Client: The target is a TerB family tellurite resistance protein.

Target sequence: MKNNPNFNTGLLFITYLLMSSDQEISENELDYLDSVRLDAGINEEEFRAFYNSAFGKSERELYQIGMDAINQCSDTEKVQIFVKLYGMALADEVLRVKEVRFILYATRMADVSMERVIEMANEVGIAVS

Starting nanobody: QVQLQESGGGLVQPGGSLRLSCAASGRLSSRYLVSWFRQAPGKEREFVAVAFGRGTITFYADSVQGRFTVSRDDAKNTVYLQMNSLKPEDTAVYYCAILELPSSGKLNGYWGQGTQVTVSS

Consultant: All structures and outcomes discussed here are a model's predictions, unverified by measurement.

Client: With residues numbered sequentially along each chain, in which direction does L99R push binding?

Consultant: Sharply downward, the model predicts. In the parent, Leu99 of CDR3 rests against target Tyr86, Leu90 and Ile118. With arginine, no reliable pose emerges, probably because burying a charge in this hydrophobic patch is costly. Leucine stays.

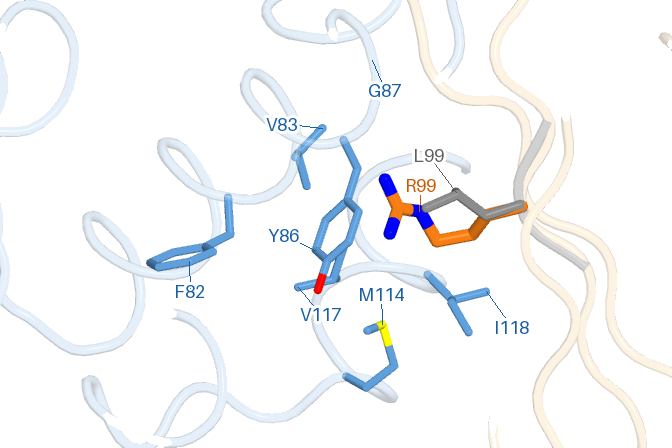
L99R laid onto the parent's pose, with the old side chain gray, the new one orange, and target residues including Tyr86 and Ile118 blue. In every panel, a dashed line is a polar contact in that particular model; only those that persist from model to model count as bonds in the text.

Client: Does R31I strengthen how the binder holds onto the target?

Consultant: No, predicted binding gets weaker. Arg31 of CDR1 only grazes target Leu90 and Ala91, whereas isoleucine lies against target Glu93. A hydrophobic side chain may be a poor partner for this acidic loop. The parent stands.

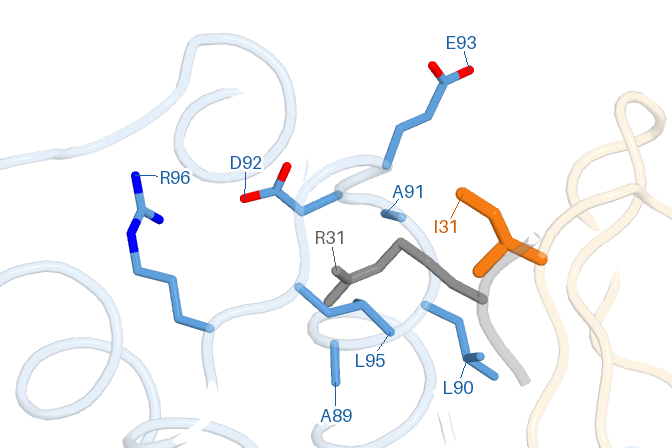
R31I beside target Leu90, Ala91 and Glu93.

Client: Would ordering R31L+I57K give me a better binder than I have now?

Consultant: No, expect a worse binder, so keep the parent. Besides replacing the lightly engaged binder Arg31, this puts a charge where Ile57 of CDR2 meets target Val97 and Val100. That may be unfavorable, but the variant's placement is uncertain and neither substitution is isolated.

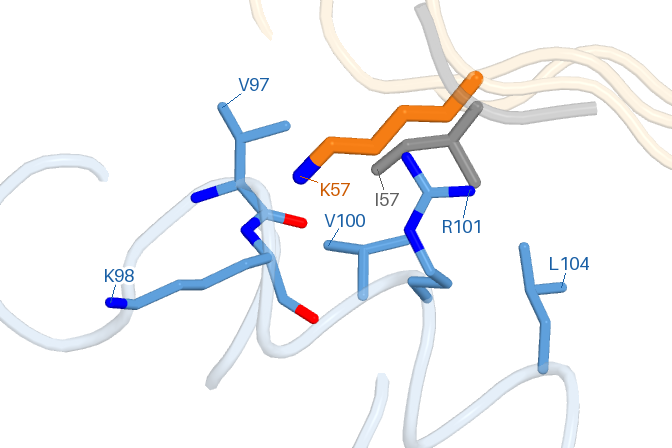
I57K laid onto the parent's pose near target Val97, Val100 and Arg101.

Client: For E100D+L107F+G109Q, what is the direction of any change in binding?

Consultant: Downward: predicted binding deteriorates greatly, and the parent stays. In its CDR3, Glu100 skims target Leu90, Leu107 nestles against target Val83, Gly87 and Ala121, and the Gly109 backbone hydrogen-bonds to target Asn122. The variant has no dependable pose. Added bulk at 107 and 109 may crowd the target's helices.

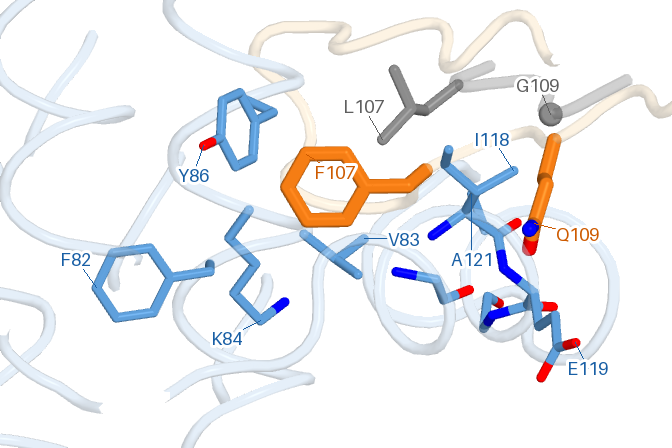
L107F+G109Q laid onto the parent's pose near target Val83, Ile118 and Ala121.

Client: Should L107S+G109W go into the affinity-maturation round?

Consultant: No; it is predicted to undermine binding severely. Serine probably gives up leucine's hydrophobic fit against target Val83 and Ala121, while tryptophan may not fit where glycine approaches target Asn122. Without a trustworthy pose, either could be responsible.

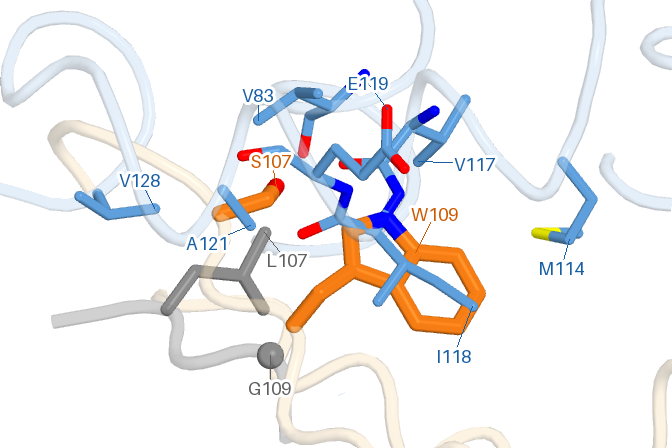
L107S+G109W laid onto the parent's pose near target Val83, Ile118 and Ala121.

Client: Does R31N+L101Y raise, lower or preserve binding?

Consultant: It raises predicted binding and becomes the parent. Binder Asn31 now touches target Leu95. In CDR3, Tyr101 keeps leucine's contacts with target Leu90 and Ala91 and adds Gly87. Elsewhere, binder Leu33 reaches target Leu104, and framework Asp62 forms a salt bridge with target Arg108. The whole nanobody may sit more favorably, though neither substitution can take sole credit.

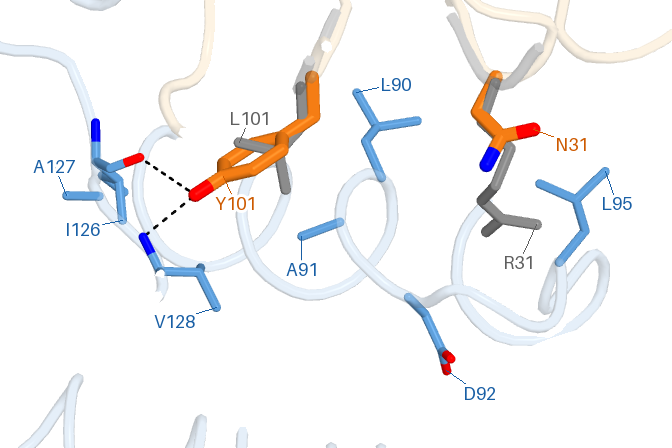
R31N+L101Y beside target Leu90, Ala91 and Leu95.

Client: In which direction does L33Y+Y101I push binding?

Consultant: Far downward in the prediction, so both are dropped. Leu33 of CDR1 fits against target Tyr86 and Leu104, where tyrosine may be too large. Isoleucine also replaces the binder ring lying along target Gly87, Leu90 and Ala91. The complex is too uncertain to show which matters.

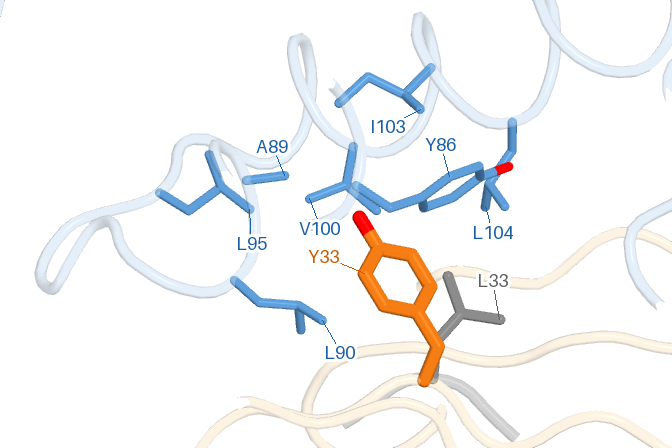
L33Y beside target Tyr86, Leu90 and Leu104.

Client: Does G109A strengthen the binder's hold?

Consultant: No, modelled binding gets weaker, and glycine stays. Alanine touches target Ile118 and Asn122, but the backbone hydrogen bond to Asn122 disappears. Binder Leu99 also loses target Tyr86, and binder Leu33 trades target Leu104 for Met114. The methyl group's packing apparently fails to repay those losses.

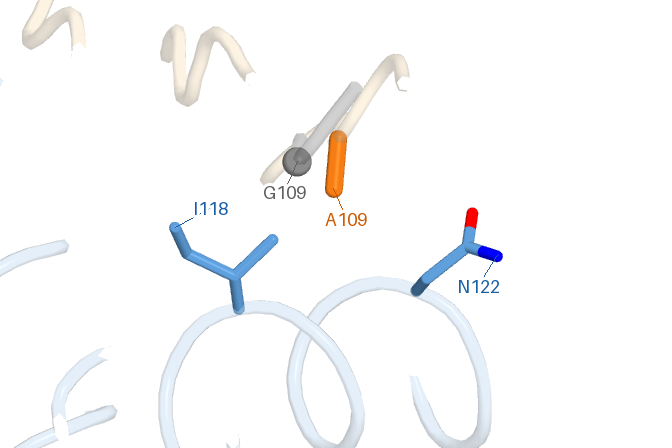
G109A beside target Ile118 and Asn122.

Client: Would ordering L33I+Y101W give me a better binder?

Consultant: No, a much worse one is predicted, so the parent stands. Isoleucine branches closer to the backbone than leucine, which may spoil the fit against target Tyr86, and tryptophan adds bulk near target Leu90. With no credible pose, both explanations remain tentative.

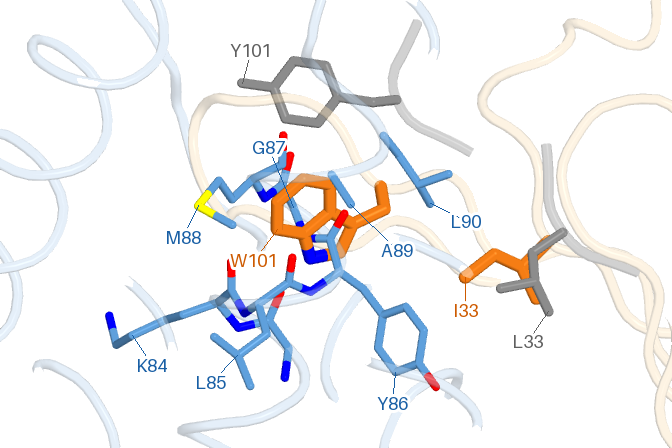
L33I+Y101W laid onto the parent's pose near target Tyr86, Gly87 and Leu90.

Client: For I57V+F59A+G109S, which way does binding move, if at all?

Consultant: Upward: predicted binding improves, making this the parent. Binder Ser109 retains the backbone hydrogen bond to target Asn122, adds hydrogen bonds to Asn122 and the Ile118 backbone, and leans on Ile118. In CDR2, Val57 keeps target Val100 and Arg101 but loses Val97, while Ala59 gives up phenylalanine's contacts with target Leu104, Tyr105 and Arg108.

Elsewhere, binder Asn31 bonds to the target Asp92 backbone, binder Arg45 forms a salt bridge with target Glu119, and binder Phe52 reaches target Tyr86, although binder Leu33 and Leu99 lose some packing. The new polar contacts plausibly outweigh the losses, but this trial cannot separate the substitutions.

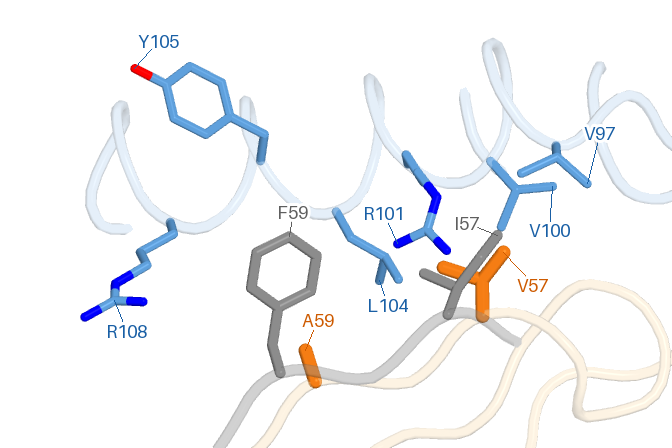
I57V+F59A beside target Val100, Arg101, Leu104 and Tyr105.

Client: Should L33V go into the affinity-maturation round?

Consultant: No; it is expected to undermine binding badly. Binder Leu33 rests on target Tyr86, and with valine the model finds no convincing pose. This lone substitution suggests that leucine's reach and shape matter, consistent with the earlier variants carrying tyrosine or isoleucine here.

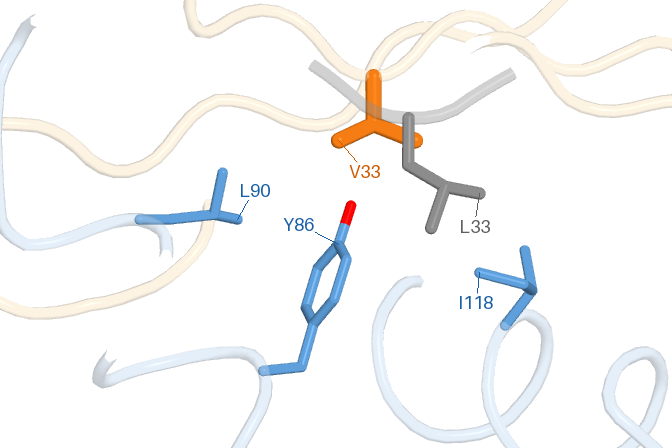
L33V beside target Tyr86, Leu90 and Ile118.

Client: Does G53A+Y101A raise, lower or preserve binding?

Consultant: It raises computed binding, and both are carried forward. Ala53 of CDR2, like glycine before it, only brushes target Val100. Binder Ala101 keeps target Leu90 but sheds tyrosine's contacts with target Ala91 and Val128, including a hydrogen bond to the Val128 backbone. Binder Asn31 shifts its hydrogen bond from the backbone of target Asp92 to that of Leu90 and packs there, while binder Val57 gains target Leu104. Removing the ring may let CDR1 settle closer, though Ala53 could contribute too.

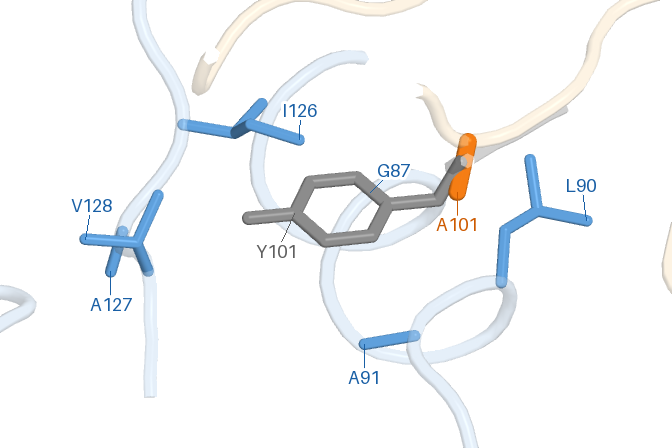
Y101A beside target Leu90, Ala91 and Val128.

Client: In which direction does S35D+K106N+L107Y push binding?

Consultant: Steeply downward, by prediction, so none is kept. Ser35 of CDR1 sits just within reach of target Met114 and Ile118, where aspartate could bury a charge. Lys106 of CDR3 has only glancing contacts around target Val124. Binder Leu107 fits among target Gly87, Leu90, Ala121 and Ile126, where tyrosine may be too bulky. No settled pose distinguishes these possibilities.

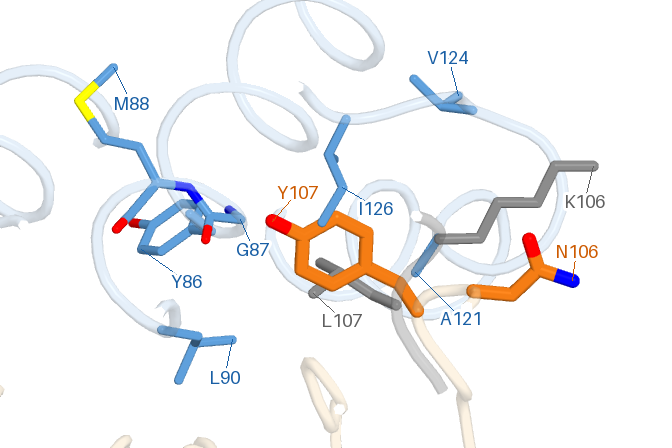
K106N+L107Y laid onto the parent's pose near target Gly87, Ala121 and Ile126.

Client: Does G105P strengthen the hold on the target?

Consultant: No, predicted binding weakens, and glycine stays. Proline preserves this CDR3 position's backbone hydrogen bond with target Ile126 and adds packing there. However, binder Leu107 loses target Leu90, and binder Arg45 loses its salt bridge with target Glu119. A stiffer loop may displace contacts elsewhere.

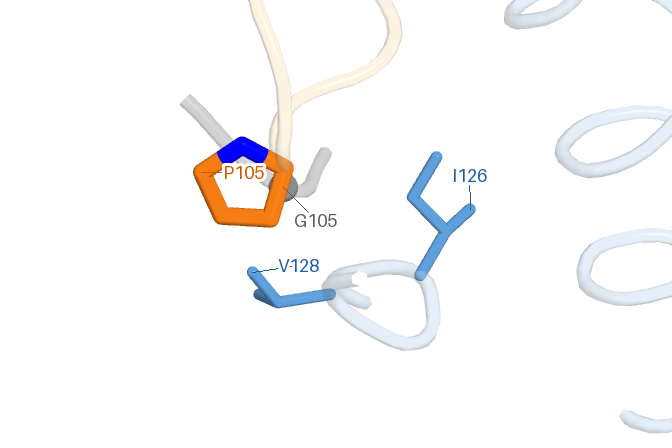
G105P beside target Ile126 and Val128.

Client: Would ordering F52I give me a better binder?

Consultant: Yes, a better binder is predicted, and the substitution is kept. Ile52 of CDR2 retains phenylalanine's contacts with target Tyr86, Leu90, Val100 and Leu104, dropping Ala89. Framework Trp111 also loses target Glu119. The smaller side chain may fit more comfortably, but the contacts alone don't explain the gain.

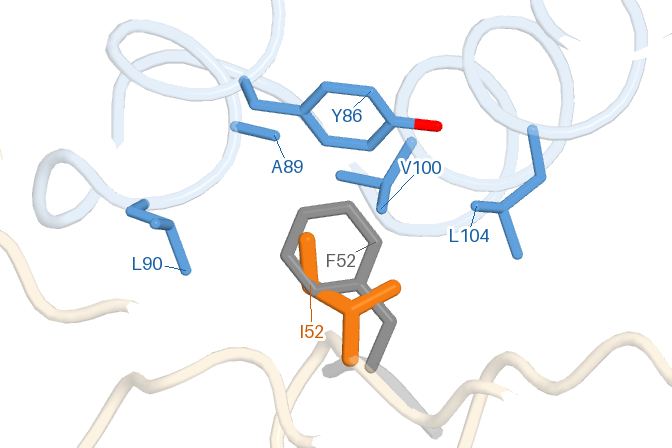
F52I beside target Tyr86, Leu90, Val100 and Leu104.

Client: Which design comes out best overall?

Consultant: The one carrying R31N+F52I+G53A+I57V+F59A+L101A+G109S. It is predicted to bind far better than the starting nanobody, with a confidently modelled interface.

Its sequence is: QVQLQESGGGLVQPGGSLRLSCAASGRLSSNYLVSWFRQAPGKEREFVAVAIARGTVTAYADSVQGRFTVSRDDAKNTVYLQMNSLKPEDTAVYYCAILEAPSSGKLNSYWGQGTQVTVSS

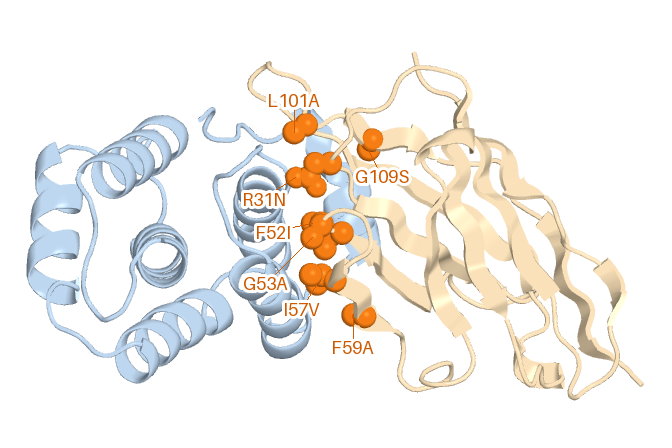
The final complex, with the target pale blue, the binder pale orange and side chains that differ from the start as orange spheres.

Client: What does this target want from a binder?

Consultant: The predictions favor moderately sized aliphatic side chains against its hydrophobic helices: binder Leu33 on target Tyr86, binder Leu99 on target Ile118, binder Ile52 between target Leu90 and Leu104, and binder Leu107 against target Gly87 and Ala121. Framework Phe37, Phe47 and Trp111 cover the area around target Met114 and Ile118, while framework Arg45 and Asp62 pair with target Glu115 and Arg108, though no trial varies those positions.

Around that core, the favored design has small polar residues, Asn31 and Ser109, bonding to the target's backbone, and compact side chains at binder positions 53, 57, 59 and 101, all supported only in combination. Glycine is preferred over proline at binder position 105. The predictions argue against arginine at 99, shortening Leu33, isoleucine at 31 and alanine at 109, and, less directly, against replacing Leu107 or adding a bulky side chain at 109.